A nanobody against the helical face of KhpA

The nanobody in this study covered a largely helical surface of KhpA, a bacterial RNA-binding protein, where hydrophobic side chains lie among charged ones. All structures and binding effects described here are model predictions, not experimental findings.

Target sequence: MSHNKHNDDSDLTGLVEYIAKSLVDDPTQVKVRRRDSNNAVILELKVAPQDTGRIIGKGGRVANAIRNLLRVGESDSRSKRVILKIQ

Starting nanobody: QVQLVESGGGSVQAGGSLRLSCAASGRKLSKIAAAWFRQAPGKERENVAVILDQSDMTYYAESVKGRFTISRDNAKNTVYLQMNSLKPEDTAVYYCAALEVGPKNVNDEELNMYWGQGTQVTVSS

Backbone model:
């Protein structure tokens, strides 16, 4: 099956990257790294230190909203969980 | 103050199509992302589609790829879900959601996820 340029496996890093760059003061320091394990796709988000609080939000509200959107990558059967780690 | 209202749900035979709409009322908000979720009886809520503020960035759950299309019309402040080739397993309450920047004030209002009340989709064989 040919790749769809709007929806492939690497697009989840793009989803996190886009949202983070929309929220931070310094988008040039936004970095997203994907690591796969047997049970999970792990997306590691790094932002400038002054932006960490903005990405987490009060009570973790912003981070949780991003996690809700990332669930689009979790299909019903046999799918890996998608884990967002903010460093 | 922001209210999301879904419409376009209903009953349809397998193989049919429906178009869901999600309109925001109240003030126009800066939307970063919008999404459709669904929940069937006895099952967990699942995210089926996401659209980012740039109209070319969309994401779909594997179970709906090729059949569902999320889109938006910024002039109408509305997000759509075109659902084609519907199957009985698509039967669920469908919810729209939006990631919005709310007005910042002394109450610490900031980015939040807003949800609609849901619209029922029933697909019969």
């Amino acid at each position: 099956m040919s790749h769809n340029k709007h929806n492939d496996d690497s697009d989840l890093t793009g989803l996190v990257e886009y949202i983070a760059k929309s929220l931070v003061d310094d988008p040039t320091q936004v970095k997203v790294r994907r690591r796969d394990s047997n049970n999970a796709v792990i997306l590691e988000l790094k932002v400038a230190p002054q932006d960490t609080g903005r990405i987490i939000g009060k009570g973790g509200r912003v981070a949780n909203a991003i996690r809700n959107l990332l669930r689009v990558g979790e299909s019903d059967s046999r799918s890996k969980r998608v884990i967002l780690k903010i460093q | 103050q922001v209210q999301l209202v879904e419409s376009g749900g209903g009953s349809v035979q397998a193989g049919g199509s429906l178009r869901l709409s999600c309109a925001a009322s109240g003030r126009k908000l800066s939307k970063i992302a919008a999404a459709w979720f669904r929940q069937a009886p006895g099952k967990e809520r699942e995210n089926v589609a996401v659209i980012l503020d740039q109209s070319d960035m969309t994401y779909y759950a594997e179970s709906v790829k090729g059949r569902f299309t999320i889109s938006r019309d910024n002039a109408k402040n509305t997000v759509y879900l075109q659902m084609n080739s519907l199957k009985p397993e698509d039967t669920a309450v469908y919810y729209c959601a939006a990631l919005e920047v709310g007005p910042k004030n002394v109450n610490d209002e900031e980015l939040n996820m807003y949800w609609g009340q849901g619209t029922q989709v029933t697909v019969s064989s």

Residues are numbered sequentially along each chain, without an antibody numbering scheme. One stretch of the target surface held L15, Y18, I19, S22 and L23, and another held R61, V62, A65, N68, L69, R71 and V72. Every mutation was made in the nanobody, and each mutant was compared with the reference, the best design so far, which initially was the starting sequence.

With D53→E and L99→K, predicted binding was far weaker. D53 had only grazed target Y18, while L99, in CDR3, had rested against target I19. The mutant could not be placed reliably, perhaps because lysine brought a charge to a hydrophobic contact.

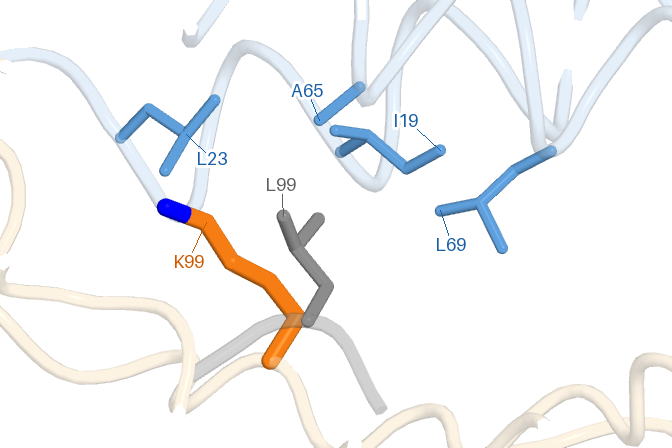
L99→K near target I19, L23, A65 and L69, with the old side chain gray, the new one orange and target residues blue. Only one of the repeated predictions is pictured each time, with dashes for its possible hydrogen bonds; the description keeps to bonds found in a majority of the models.

The CDR2 pair V50→Y and Y59→F scored far below the reference. V50 had fitted against target L69 and V72, and Y59 had hydrogen-bonded to the backbone of target D11 and L15. No dependable pose emerged. Crowding at 50 and the missing hydroxyl at 59 were both plausible causes.

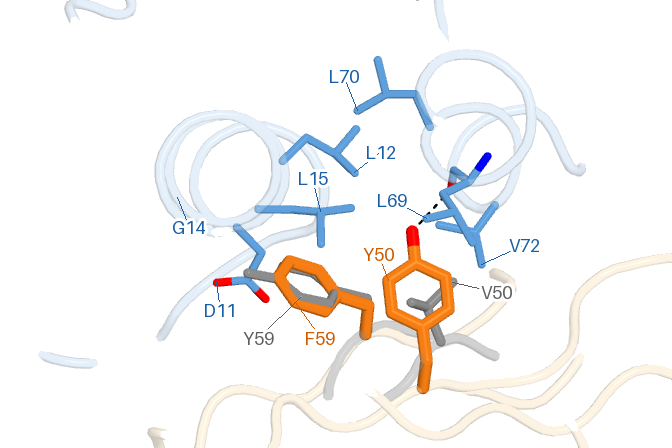
Y59→F and V50→Y beside target D11, L15, L69 and V72.

V50→L, Y59→T and L111→F underperformed badly in silico. L50 met target L15 instead of L69 and V72, and the short T59 lost the tyrosine's hydrogen bonds. In CDR3, F111 kept the leucine's contacts with target L23 and V62 and added A65, which apparently did not compensate.

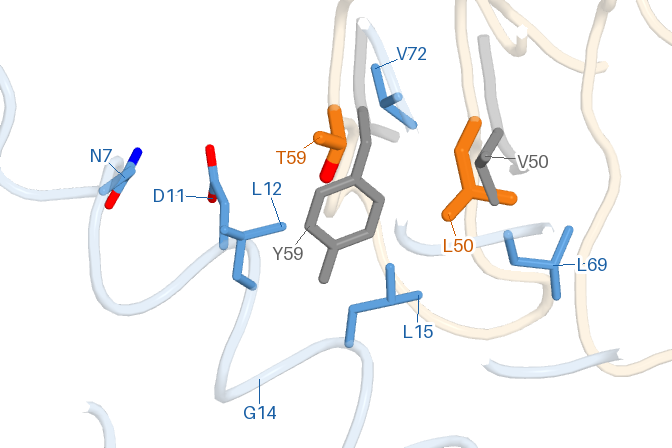
Y59→T and V50→L with target D11, L15, L69 and V72.

A mutant carrying L52→P, D53→W and N112→Y was expected to be a weaker binder. L52 had lain against target L15 and Y18, but proline kept only Y18. W53 made a backbone hydrogen bond to that tyrosine, while Y112 gave up the asparagine's contact with target R61, and nanobody Y59 let go of target D11.

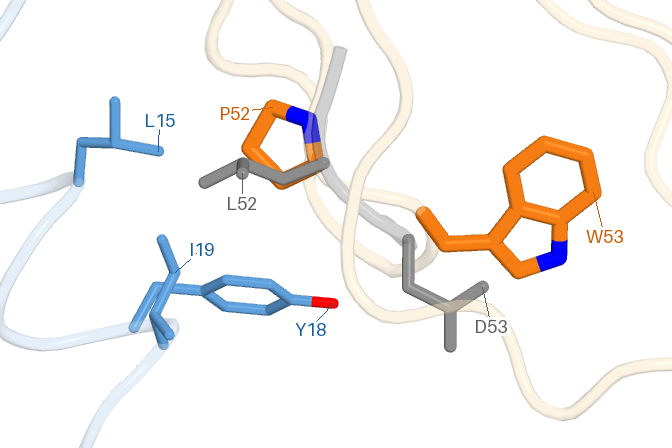
L52→P and D53→W next to target L15, Y18 and I19.

Combining L52→F, D56→Y and L99→T made predicted binding much weaker, and left the pose uncertain. D56 had made no lasting contact, so the two leucines were the likelier cause: one became a bulky ring beside target L15 and Y18, the other smaller and more polar beside target I19.

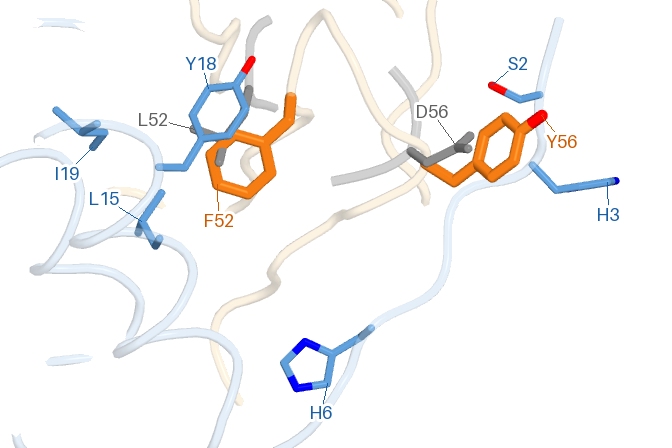
L52→F and D56→Y with target H6, L15, Y18 and I19.

V50→A, Y59→F and L99→M scored well below the reference. The nanobody shifted, with A50 scarcely reaching target L69. F59 still touched target D11 and L15 but had no hydroxyl to bond with their backbone. M99 extended beyond target I19 to A65 and L69, so a wider reach there did not rescue the combination.

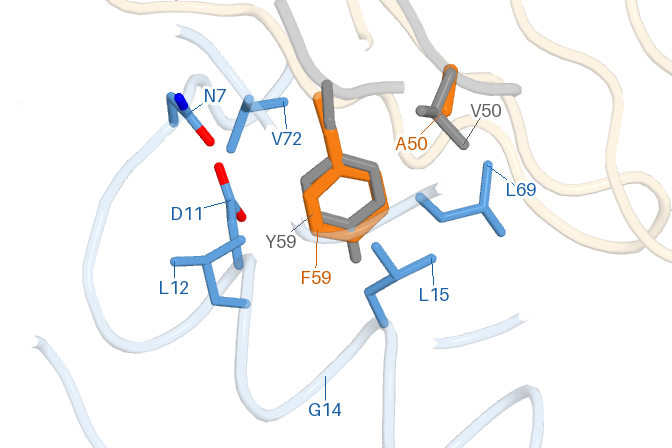
Y59→F and V50→A near target D11, L15, L69 and V72.

L52→P with L99→F also underperformed heavily in silico. Both leucines had met the helix carrying target L15, Y18 and I19, and without them no trustworthy pose was found. Phenylalanine is hydrophobic too, hinting that shape mattered, though proline could have been responsible.

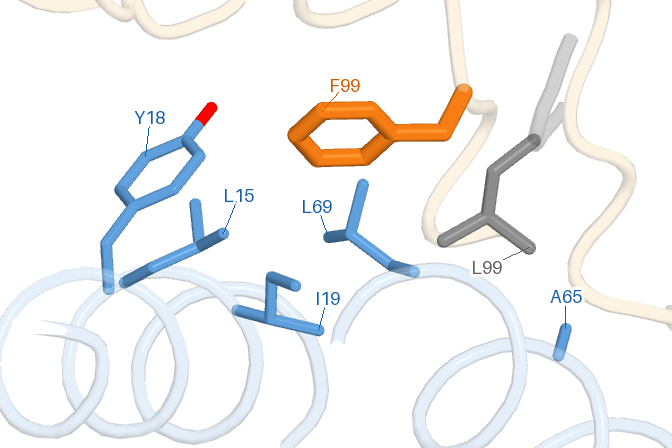
L99→F among target I19, A65 and L69.

D56→R and N112→S left predicted binding essentially unchanged, and the reference stayed. Position 56 remained out of steady contact despite its reversed charge. S112 lost the asparagine's contact with target R61, suggesting that this contact contributed little.

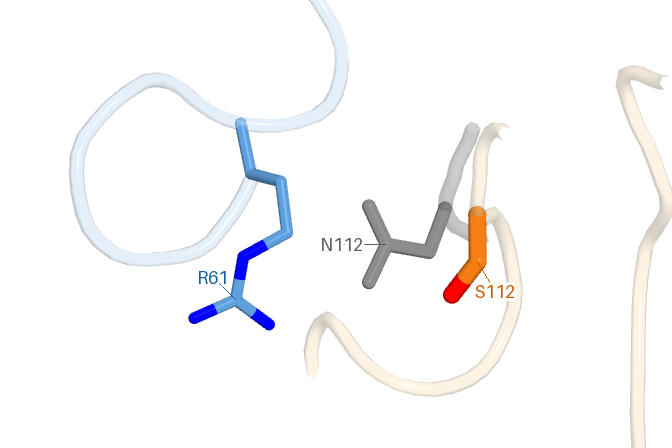
N112→S beside target R61.

The mutant with D53→F, D56→Q and L99→N scored below the reference. F53 brushed target Y18 much as aspartate had, and Q56 stayed unengaged. Polar N99 left target I19 and only skimmed A65 and L69, a loss that new backbone hydrogen bonds from CDR1 to target Y18 seemingly did not offset.

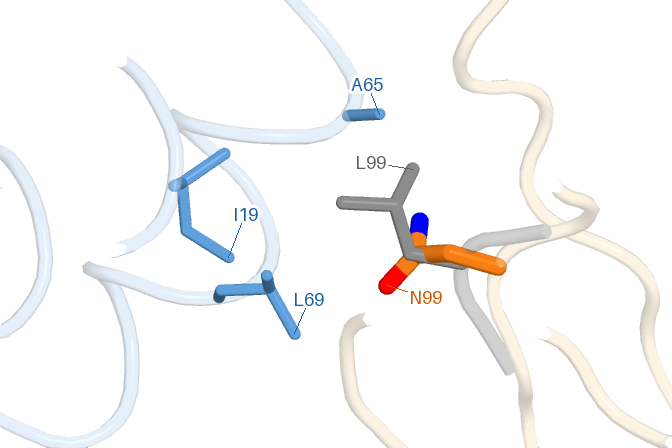
L99→N with target I19, A65 and L69.

For L99→S and E110→D, predicted binding was far weaker, with no reliable pose. E110 had held no persistent contact, so suspicion fell on serine, which offers little nonpolar surface to cover target I19.

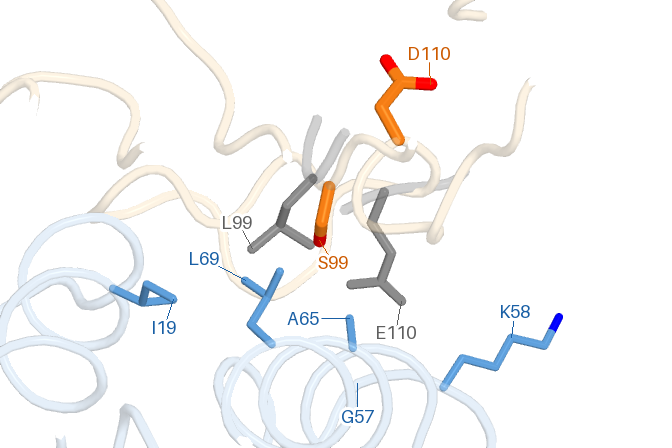
L99→S and E110→D, laid onto the reference pose, with target I19, K58, A65 and L69.

L52→E plus L111→K was expected to be a much weaker binder. These leucines had covered target L15 and Y18, and target L23 and V62, respectively. The complex could not be modelled with confidence, consistent with the cost of burying charges against nonpolar side chains.

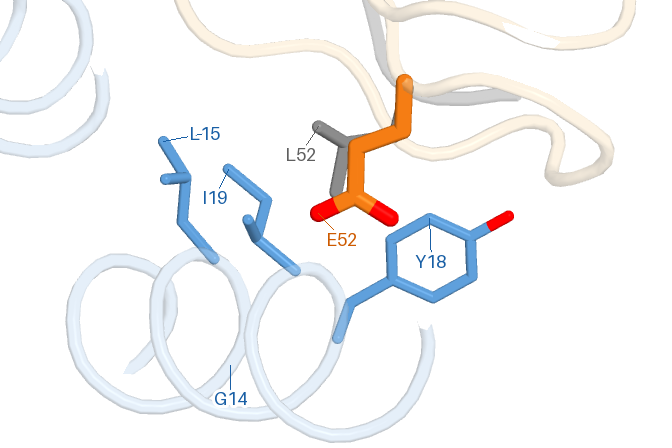
L52→E, overlaid on the reference pose, near target L15, Y18 and I19.

D53→W and Y59→W underperformed in silico. W53 found no stable contact. W59 retained the hydrogen bond to target D11 but lost the one to L15, and lay along L12, G14 and L15. The nanobody moved, perhaps to accommodate the larger ring, and its V50 parted from target L69.

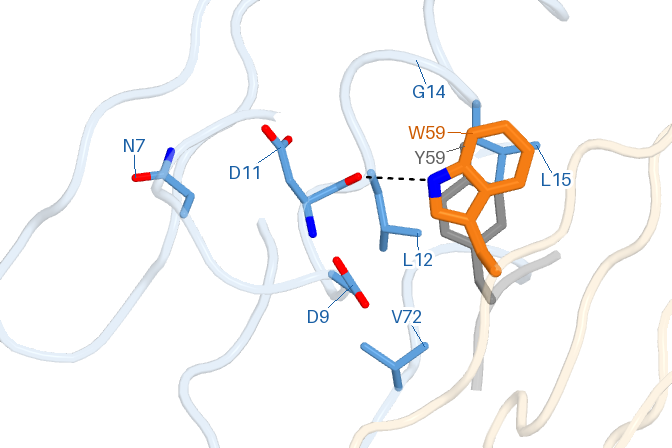
Y59→W beside target D11, L12, G14 and L15.

L52→D, L99→F and L111→I together scored far below the reference. All had been leucines in hydrophobic contacts, and the mutant had no well-defined pose. Aspartate beside target L15 was the most obvious chemical mismatch, but the changes could not be separated.

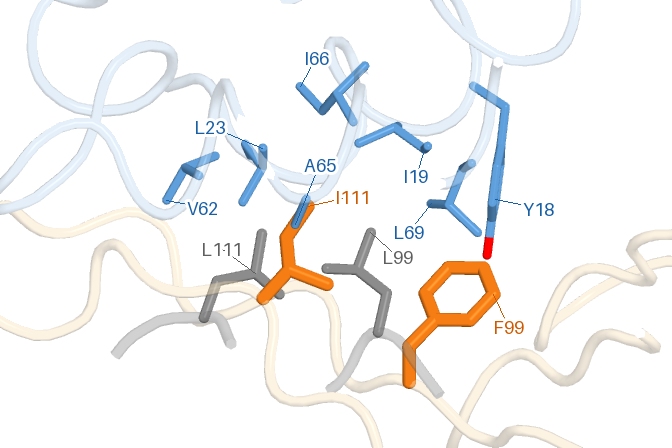
L111→I and L99→F with target I19, L23, V62 and A65.

Predicted binding was much weaker with Y59→K and L99→Y. In a displaced pose, K59 touched target L12 and V72 without the tyrosine's hydrogen bonds, and Y99 traded target I19 for A65 and L69. Nanobody M113 also lost target L69.

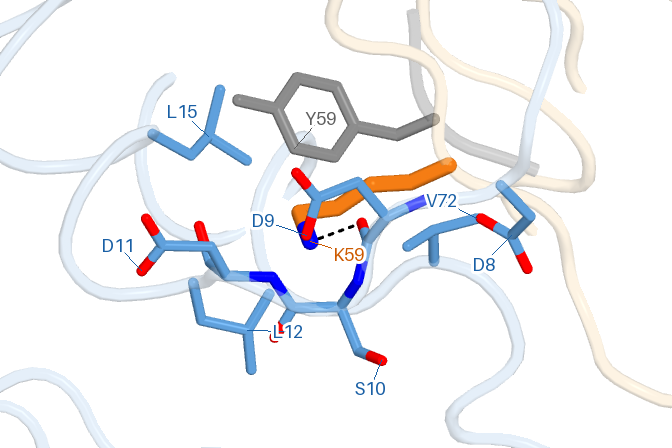
Y59→K near target D11, L12, L15 and V72.

V50→N with L111→K underperformed by a wide margin in silico and yielded no convincing pose. An amide replaced the valine facing target L69 and V72, and a charge replaced the leucine facing target L23 and V62. Either could have disrupted the hydrophobic contact.

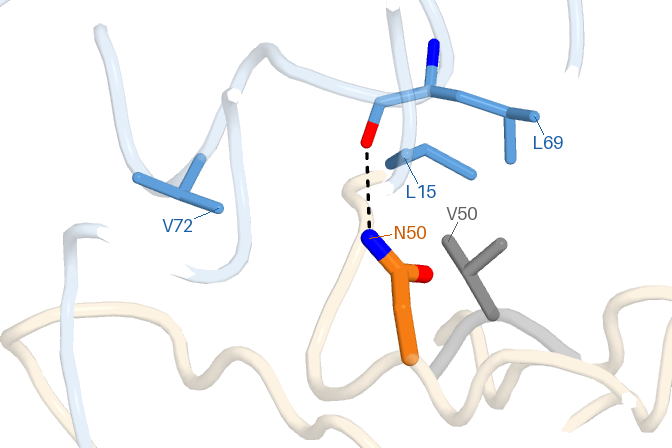
V50→N with target L15, L69 and V72.

Q54→D and N107→R outperformed the reference in silico, and this mutant became the new reference. Q54 had leaned on target Y18, whereas neither D54 nor the CDR3 residue R107 held a consistent contact. The contacts did not explain the gain.

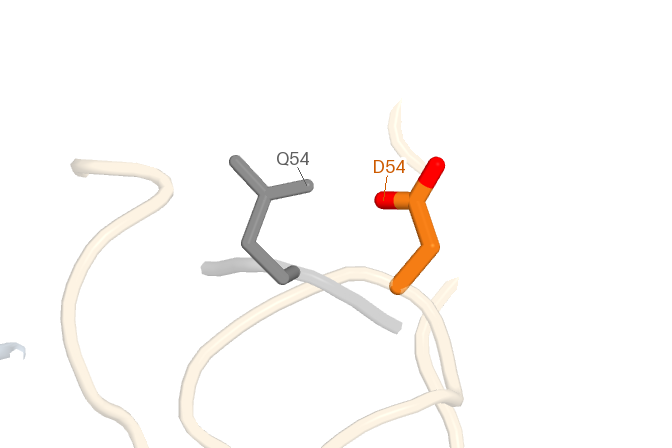
Q54→D, with the old nanobody laid onto the new pose and no target residue close enough to draw.

Adding I32→L, D53→W and E110→D made predicted binding stronger, and all were carried forward. In CDR1, I32 had touched target I19 and S22, while L32 touched S22 and L23. W53 only brushed target Y18 and D110 remained unengaged, but nanobody S55 now met target Y18 and nanobody L111 met V62. A subtly better fit was possible, though no single mutation could be credited.

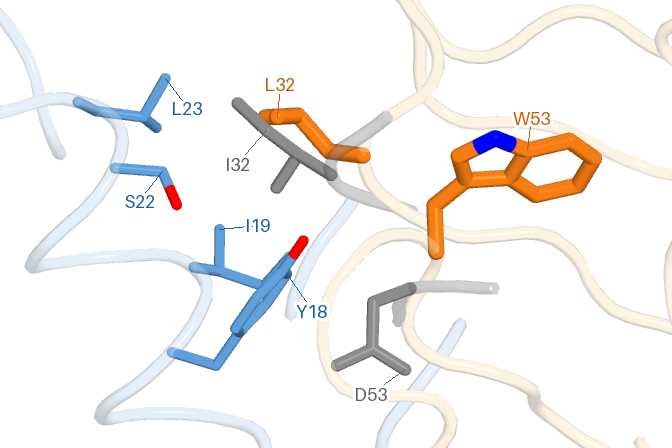
I32→L and D53→W beside target Y18, I19, S22 and L23.

S55→D, Y59→H and R107→K scored far below this updated reference. D55 lost the serine's contact with target Y18. H59 stayed near target L12 and L15 but lost V72 and the hydrogen bond to L15. K107 no longer sat close to the like-charged target R54, but any relief was apparently outweighed.

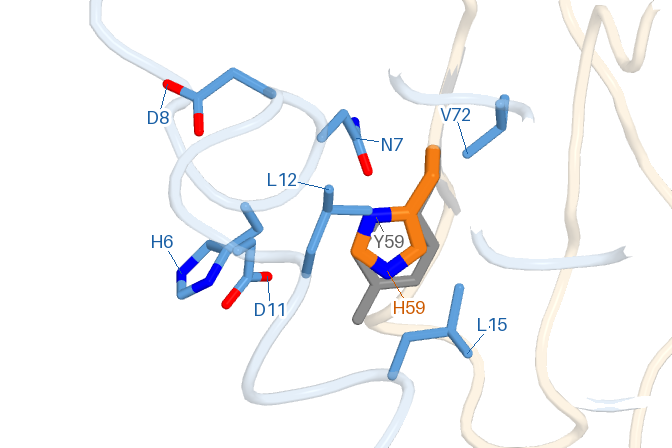
Y59→H with target D11, L12, L15 and V72.

The best design therefore carried I32→L, D53→W, Q54→D, N107→R and E110→D. It had a confidently modelled interface and was expected to be a much stronger binder than the starting nanobody.

Final nanobody: QVQLVESGGGSVQAGGSLRLSCAASGRKLSKLAAAWFRQAPGKERENVAVILWDSDMTYYAESVKGRFTISRDNAKNTVYLQMNSLKPEDTAVYYCAALEVGPKNVRDEDLNMYWGQGTQVTVSS

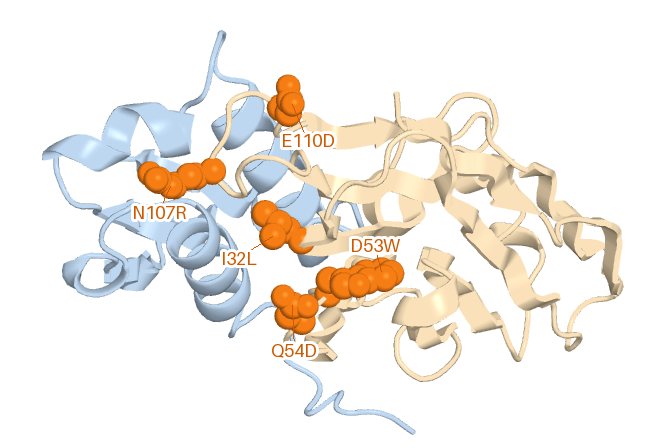
The final complex, with the target pale blue, the nanobody pale orange and side chains that differ from the start as orange spheres.

For this target, the predictions favored medium-sized aliphatic side chains across the helices: V50 against target L69 and V72, L52 against L15 and Y18, L99 against I19, and L111 against L23 and V62. They also favored tyrosine at 59, whose ring covered target L12, L15 and V72 while it hydrogen-bonded to the backbone of L15. Every mutant that altered one of these positions scored lower, although each carried other changes too.

Around that core, nanobody L32 met target S22 and L23, M113 met target A65 and L69, and D54 and S55 lay against target Y18. Framework residues F37, R45 and N47 held the stretch from target N68 to V72, partly through hydrogen bonds, and nanobody E109 formed a salt bridge with target K58.

The predictions argued against putting charges, polar groups or bulky rings at the aliphatic positions, and against replacing Y59, even with another aromatic. They favored keeping that core intact and varying its edges, at positions such as 32, 53, 54, 107 and 110.